# Exploring nanobody substitutions against a HEPN domain-containing protein

The target was a HEPN domain-containing protein: MTIMYQHAETAIKGLRVAYPSIKDPAQRIAFTGMVVVAATTSYEIEIHEALLNFIDSKHNAVLSTFAREQWNQMNGHISYPELTTGYLKYLGNQYCDYFKNLSSSQDKAQTANGHHIINSYAQVIRNRNSFVHGGMEHTSNLTFEEAIKYYKEGKYVIQWFSNTLKHTFAENSEE

The starting nanobody, numbered sequentially like the target, was: EVQLVESGGGLVQAGGSLRLSCVASGIAISYNTLAWYRQPPGNERDWVATIGVGEPKYADSVKGRFTVSRDNAKNTLYLQMNSLEPEDTATYYCWDELEEIWGQGTLVTVSS

A model of the two together, with the target as the first chain:
């Protein structure tokens, strides 16, 4: 990976170096929390960039201004349902439907290879929310290695989101 | 099972062109992050290009001369190499980020 997800990749690299020497259970949980925070931060950056590129490609200043104001209120709301109903649906039902169909079919295909992409994305977001809001105690937490695995898998939700924004729907506007 | 198979390498004169192919199986490449790397004789593998989300990205040493692309119908990744120089001589590899798997490599030799 060269420059995409740079925040998460840099942070995780450092955490992996230090993690084997961490013996305290509370510190190990904190390291896992730092992974999902870094992952979510990178997901937000990539989603925001994809939306900005999409809107800029439309060359419509009024639409761009309105859309940027709407997306400026994201505040970390990037769960899978929020990607559909919070962003794609405002661009048109065809974007939302395309994304749902794409992600469902690709997630199913990846299950044969042992990857549960949509679930992994959801686990990263859920555990980040738990860590940030101080609800870390006594819940089913990811292990450090699971958090990293789920981060890598969850990137593909962002890829499907970006591909959806780049998709051309109107091949023929005549019936 | 995910597999990557490179082909298209060979001997070419400086200034010439080659197109490398990487056929993927077990995945649909249109949605995966894939990369080209190369290993010059006696040296480490160097990153060449990445294709995945957004625009392809290139190492400075090949920018403007190399183009990565994909054909979704053939599930194939391409590397078009133009204006080849002897320094481009290397074994070229496909890499799949998610599966963390390499292809077998294809040798490119650029003669002066």
């Amino acid at each position: 990976m060269t420059i995409m997800y740079q925040h998460a990749e840099t942070a995780i690299k450092g955490l992996r170096v230090a993690y084997p020497s961490i013996k305290d259970p509370a510190q190990r949980i904190a390291f896992t929390g730092m992974v999902v925070v870094a992952a979510t931060t990178s997901y937000e950056i990539e989603i925001h960039e994809a939306l900005l590129n999409f809107i800029d490609s439309k060359h419509n200043a009024v639409l761009s201004t309105f859309a940027r104001e709407q997306w400026n209120q994201m505040n970390g709301h990037i769960s899978y349902p929020e990607l559909t109903t919070g962003y794609l649906k405002y661009l048109g039902n065809q974007y939302c439907d395309y994304f749902k169909n794409l992600s469902s079919s690709q997630d199913k295909a990846q299950t044969a290879n042992g990857h549960h992409i949509i679930n992994s994305y959801a686990q990263v977001i859920r555990n980040r929310n738990s860590f940030v809001h101080g609800g870390m105690e006594h819940t089913s937490n990811l292990t450090f290695e699971e958090a990293i695995k789920y981060y890598k898998e969850g990137k593909y939700v962002i890829q499907w989101f970006s591909n959806t924004l780049k998709h051309t729907f109107a091949e023929n506007s005549e019936e | 099972e995910v597999q990557l198979v490179e082909s298209g390498g060979g001997l070419v004169q400086a200034g010439g062109s080659l197109r490398l192919s990487c056929v993927a199986s077990g995945i649909a490449i249109s949605y995966n992050t894939l990369a080209w790397y190369r290993q010059p004789p006696g040296n480490e593998r160097d990153w060449v290009a990445t294709i995945g989300v957004g625009e392809p990205k290139y190492a400075d040493s090949v920018k403007g001369r190399f183009t990565v692309s994909r054909d979704n119908a053939k599930n194939t990744l391409y590397l078009q190499m133009n204006s080849l120089e002897p320094e481009d001589t290397a074994t070229y590899y496909c890499w799949d980020e998610l599966e963390e798997i390499w292809g077998q490599g294809t040798l490119v030799t650029v003669s002066s």

Nothing was measured experimentally; all structures and binding effects were predicted by computation.

## 1. Y31F

The first mutant carried Y31F and was predicted to bind about as tightly as its parent, the starting nanobody. The substitution removed a hydroxyl in CDR1 while keeping the aromatic ring. Neither molecule could be placed reliably on the target, so contacts offered no explanation. Tyr31 stayed.

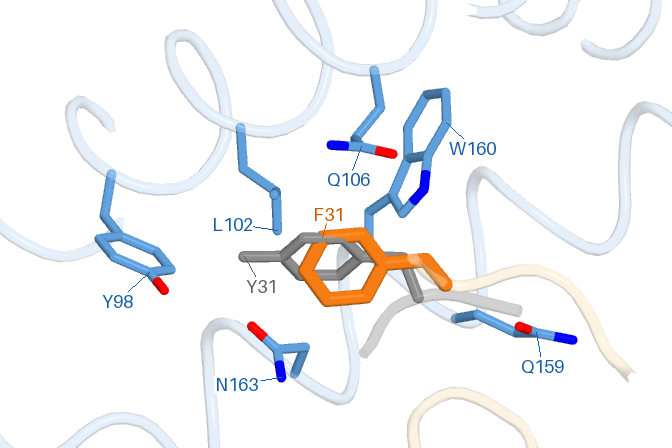
Y31F, with the old side chain in gray, the new one in orange, and target residues including Leu102, Gln106 and Trp160 in blue. These views use one predicted model apiece and draw its polar contacts as dashes; the text counts only contacts that most of the models share.

## 2. E97K

Once E97K was introduced, the predicted interaction with the target weakened. This reversed a charge in CDR3, but with both binding orientations uncertain, the loss could not be traced to a particular partner. The parent kept Glu97.

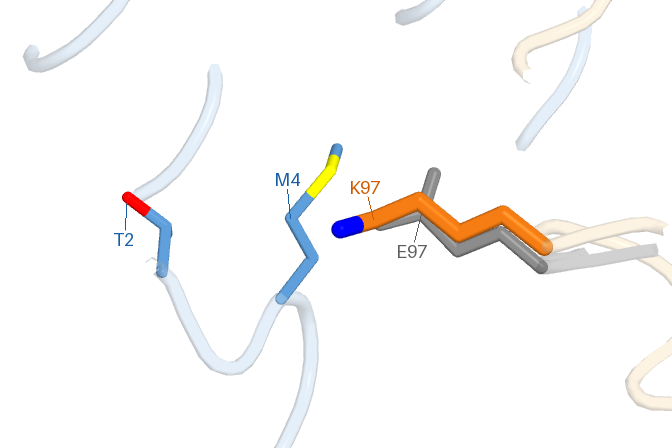
E97K near target Thr2 and Met4, with the parent laid onto the mutant's pose.

## 3. Y31W+E99K

After Y31W+E99K, the nanobody was predicted to hold the target more loosely than the parent did. One substitution enlarged a CDR1 ring and the other reversed a CDR3 charge. No dependable complex emerged, and neither change could be blamed alone. Both were dropped.

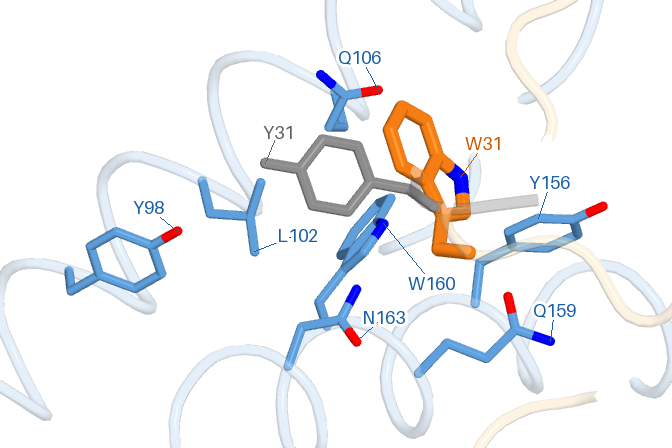
Y31W among target residues including Tyr98, Leu102 and Trp160.

## 4. N32F+T33A

With N32F+T33A, the computed association improved, and a well-defined complex appeared for the first time. In CDR1, Phe32 rested against target Gln106, Gln110, Tyr156 and Trp160, while Ala33 touched target Met1.

Replacing a small polar amide with a phenyl ring plausibly suited this partly aromatic helical surface, although this mutant alone could not separate the two substitutions. It became the parent.

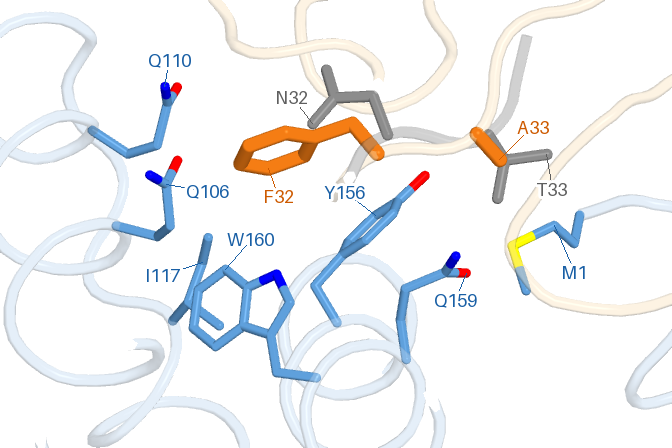
N32F+T33A with target residues including Met1, Gln106, Gln110, Tyr156 and Trp160.

## 5. G26F+L98Y

Relative to the parent, G26F+L98Y was predicted to strongly disfavor complex formation. Gly26 in CDR1 had only grazed target Gln110 and Asn113. Leu98 in CDR3 had nestled among target Gln110, His115, Glu153 and Tyr156, with a backbone hydrogen bond to that histidine.

The mutant had no reliable placement. Either new ring might have been too bulky for its site, and neither was kept.

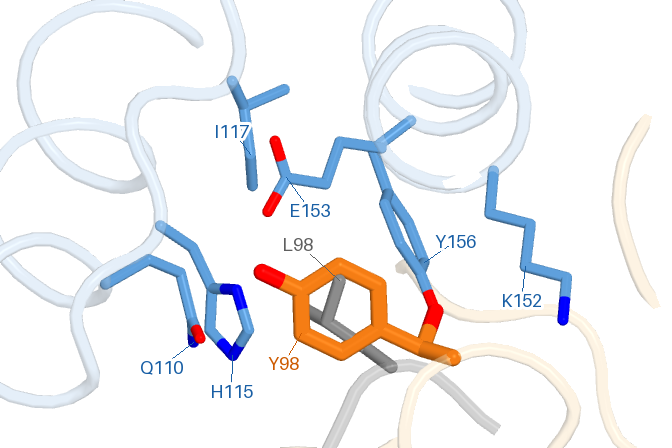
L98Y beside target residues including Gln110, His115, Glu153 and Tyr156.

## 6. S30A

The next substitution, S30A, gave a tighter predicted binder than the parent. This CDR1 position lost its hydroxyl but kept its backbone hydrogen bond to target Asn163. Elsewhere, nanobody Ala33 and Thr50 stopped touching target Met1. These contacts did not readily explain the gain. Ala30 was carried forward.

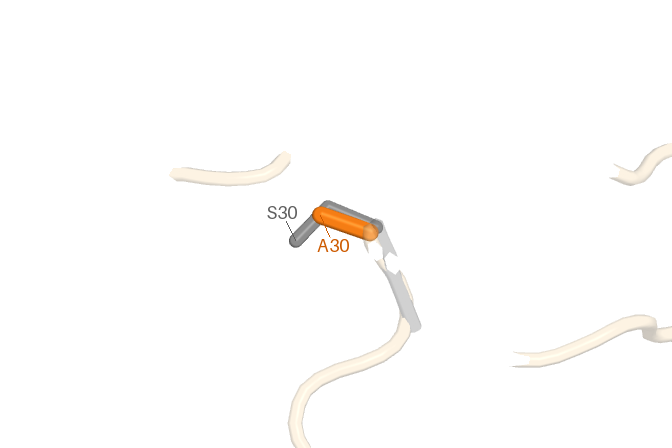
S30A, with no target residue close enough to be drawn.

## 7. A33G

Once A33G was introduced, the modelled interaction weakened sharply. Ala33 had lightly brushed target Tyr156 and Gln159, whereas glycine brushed only the tyrosine. Val53 in CDR2 lost its packing against target Ser162, Asn163 and Lys166, instead meeting target Tyr5 and making a backbone hydrogen bond to target Gln159.

Glycine's flexibility may have unsettled CDR1 and the neighboring loop. The parent was retained.

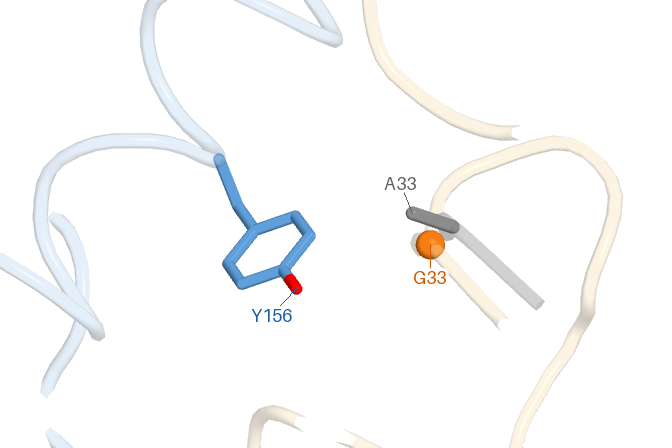
A33G next to target Tyr156.

## 8. L98N

After L98N, the nanobody was expected to hold the target far more loosely than the parent did. Leucine had fitted against target Gln110, His115, Glu153 and Tyr156, but with asparagine the complex became uncertain. Because the two side chains are broadly similar in size, the result suggested that leucine's nonpolar surface mattered. Leu98 stayed.

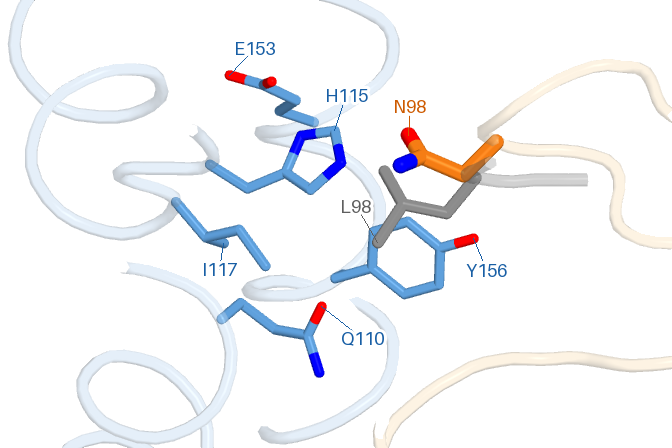
L98N with target Gln110, His115, Ile117, Glu153 and Tyr156.

## 9. F32N

With F32N, the predicted association deteriorated. Restoring the original asparagine exchanged ring packing against target Gln110, Tyr156 and Trp160 for a hydrogen bond to that glutamine, and the nanobody shifted. Its Tyr31 moved from target Leu102 and Trp160 to target Ala109 and Gln110. Its Ala30 lost the backbone bond to target Asn163, while its Ala33 gained one to target Tyr156.

The new polar contacts apparently could not replace the ring. This single reversion supported Phe32 as a contributor to the gain in mutant 4, and the parent kept it.

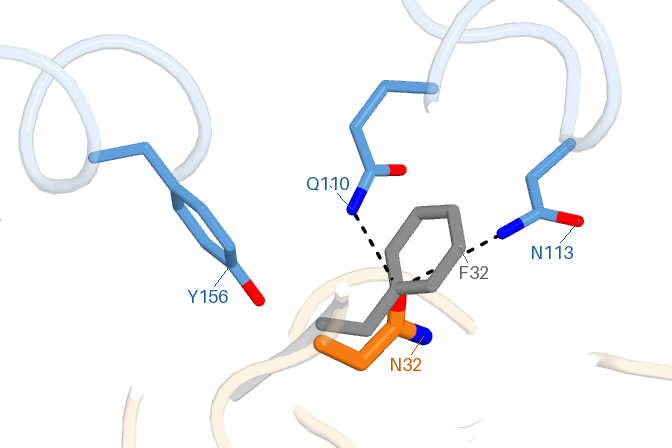
F32N near target Gln110, Asn113 and Tyr156, with the parent laid onto the mutant's pose.

## 10. A33T

Relative to the parent, A33T was predicted to favor complex formation. Where alanine had made only glancing contact, threonine leaned on target Tyr156 and hydrogen-bonded to target Gln159. Nanobody Gly26 gained backbone hydrogen bonds to target Gln110 and Asn113, and nanobody Phe32 reached target Gln106, although the binder's Ala30 and Val53 lost contact with target Asn163.

This mutant became the parent. Since threonine was the starting residue, mutant 4 had probably improved despite T33A, which shows the value of testing paired substitutions separately.

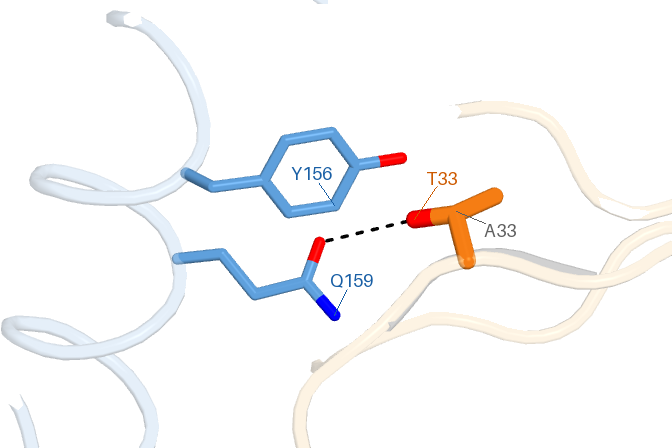
A33T beside target Tyr156 and Gln159.

## 11. I27S

Evaluating I27S gave a far looser predicted binder than the parent. Ile27 in CDR1 had scarcely touched target Gln110, yet the serine mutant could not be positioned with confidence. So small a contact did not explain the loss; isoleucine may instead have supported the loop's shape. Ile27 was kept.

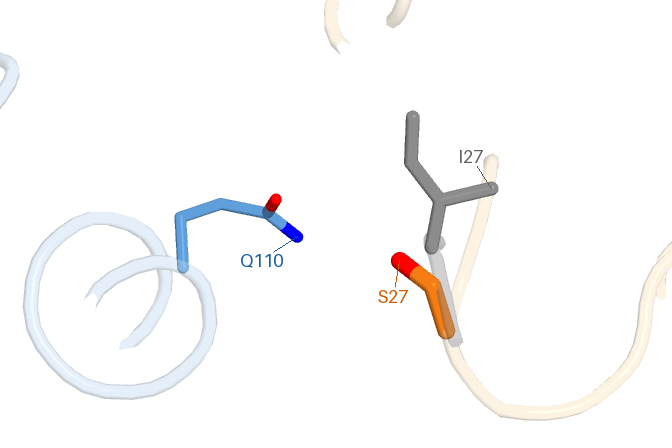
I27S near target Gln110, with the mutant laid onto the parent's pose.

## 12. T33S

Once T33S was introduced, the computed interaction weakened. Serine still lay against target Tyr156 but did not hydrogen-bond to target Gln159. Nanobody Gly26 lost its backbone bonds to target Gln110 and Asn113, while nanobody Ala30 regained its bond to target Asn163.

A hydroxyl alone seemed insufficient, perhaps because threonine's methyl group helped orient it and steady the loop. Thr33 stayed.

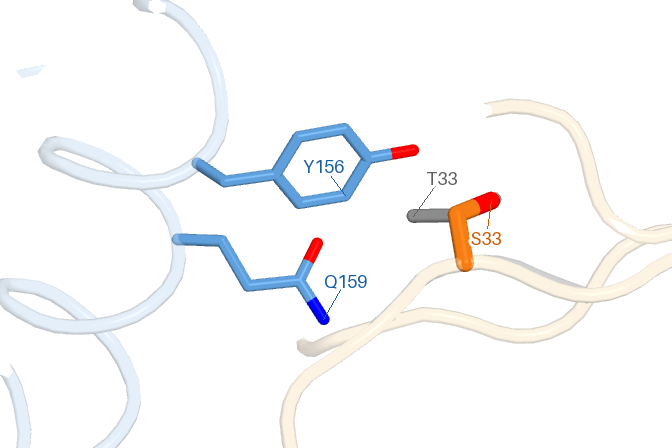
T33S beside target Tyr156 and Gln159.

## 13. Y31Q+L98Y

After Y31Q+L98Y, the nanobody's predicted hold was much looser than the parent's. Tyr31 had lain against target Leu102, Gln106 and Asn163, with a backbone hydrogen bond to target Trp160, and Leu98 had occupied its site by target His115 and Tyr156.

No trustworthy complex remained. Removing the CDR1 ring, adding one in CDR3, or both could have been responsible, and the pair was discarded.

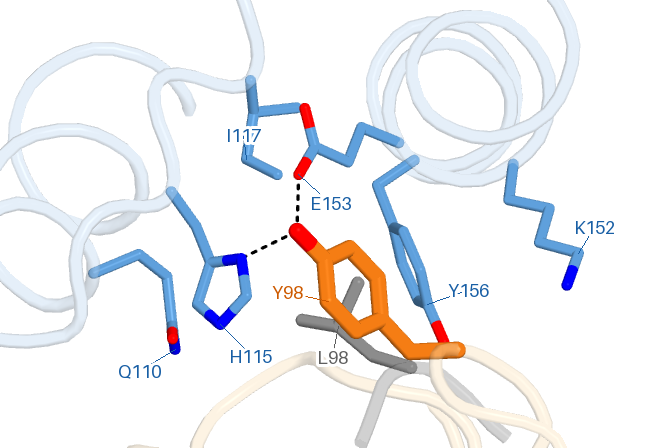
L98Y among target residues including His115, Lys152, Glu153 and Tyr156.

## 14. L98R+E100P

With L98R+E100P, the modelled association deteriorated greatly, and the binding orientation became uncertain. Arginine put a long, charged chain where leucine had packed. Proline removed the acid that had formed a salt bridge with target Lys152, and may also have strained the CDR3 backbone. Their effects could not be separated, and neither was carried forward.

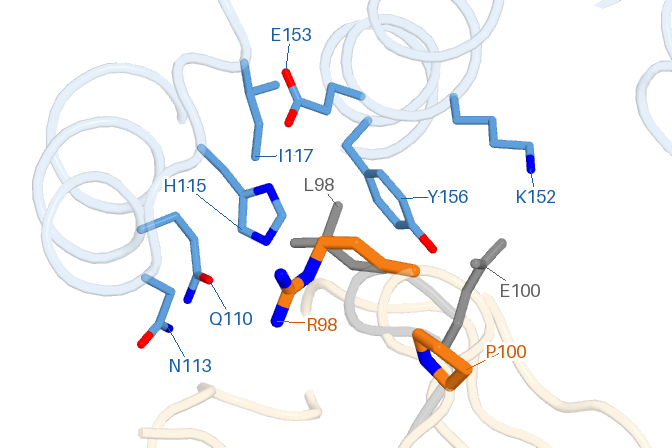
L98R+E100P near target residues including His115, Lys152 and Tyr156, with the mutant laid onto the parent's pose.

## 15. Y31V

Relative to the parent, Y31V was computed to strongly disfavor complex formation, and no clear placement was found. Short, branched valine probably could not span target Leu102, Gln106 and Asn163 as tyrosine had. The neutral Y31F result also fitted a preference for a ring here, though it came from the poorly defined starting complex. Tyr31 remained.

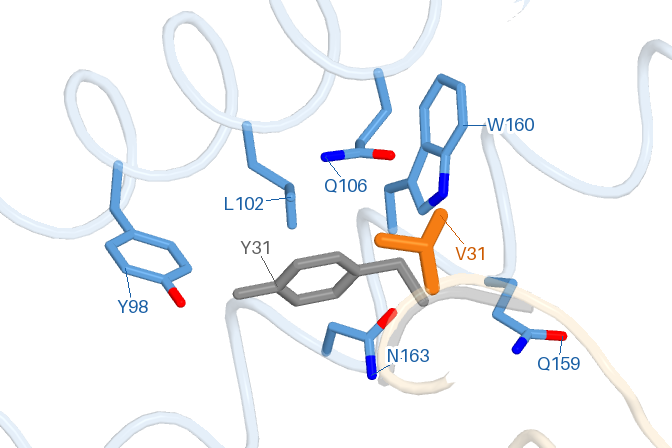
Y31V near target residues including Leu102, Gln106, Trp160 and Asn163, with the mutant laid onto the parent's pose.

## 16. A28V+F32A

The mutant carrying A28V+F32A was a far looser predicted binder than the parent. In CDR1, position 28 merely traded a faint contact with target Gln106 for one with target Asn113. Phe32 had engaged target Gln106, Gln110, Tyr156 and Trp160, with a backbone hydrogen bond to target Gln159, whereas Ala32 only skimmed target Gln110 and Tyr156. Nanobody Glu1 and Gly26 lost their backbone bonds to the target, and nanobody Glu97 approached the similarly charged target Glu9.

Losing the ring was the likelier cause, given F32N, but A28V was never tested alone. The parent was retained.

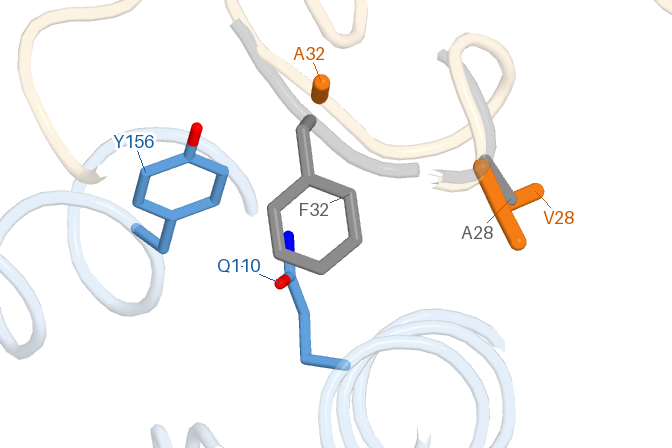
A28V+F32A near target Gln110 and Tyr156, with the parent laid onto the mutant's pose.

## What the predictions favored

The best design was mutant 10: EVQLVESGGGLVQAGGSLRLSCVASGIAIAYFTLAWYRQPPGNERDWVATIGVGEPKYADSVKGRFTVSRDNAKNTLYLQMNSLEPEDTATYYCWDELEEIWGQGTLVTVSS

It differed from the start only by S30A+N32F, yet was predicted to bind far better, through a well-defined interface on a mostly helical surface.

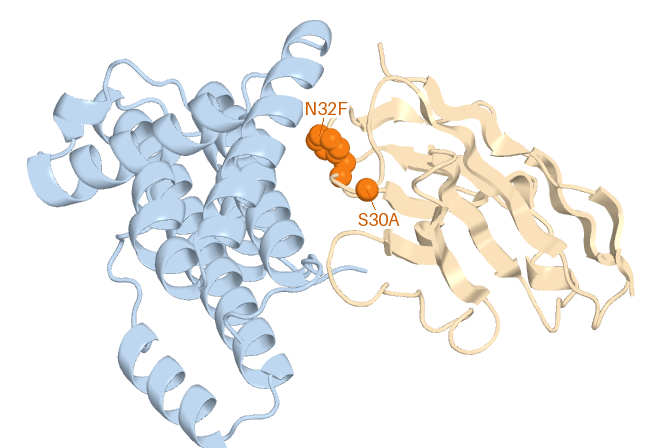
The final complex, with the target in pale blue, the nanobody in pale orange, and the S30A+N32F side chains as orange spheres.

In CDR1, the predictions favored aromatic Tyr31 against target Leu102 and Gln106, and Phe32 against target Tyr156 and Trp160. Beside them, they favored Thr33, which combined packing with a hydrogen bond to target Gln159. Alanine was preferred to serine at position 30, as was isoleucine at 27, for reasons the contacts left open.

In CDR3, they favored nonpolar Leu98 among acidic neighbors: Glu97 paired with target Lys155, Glu99 hydrogen-bonded to target His115, and Glu100 paired with target Lys152. Of these acids, only Glu97 was tested alone. Nanobody Val53 added packing, and nanobody Glu1 and Gly26 added backbone hydrogen bonds.

The predictions argued against removing the ring at nanobody position 31 or 32, shrinking Thr33, putting small polar residues at 27 or 98, or reversing the charge at 97. Bulkier residues at 26 or 98 and loss of the acid at 99 or 100 also fared poorly, though only as parts of double substitutions.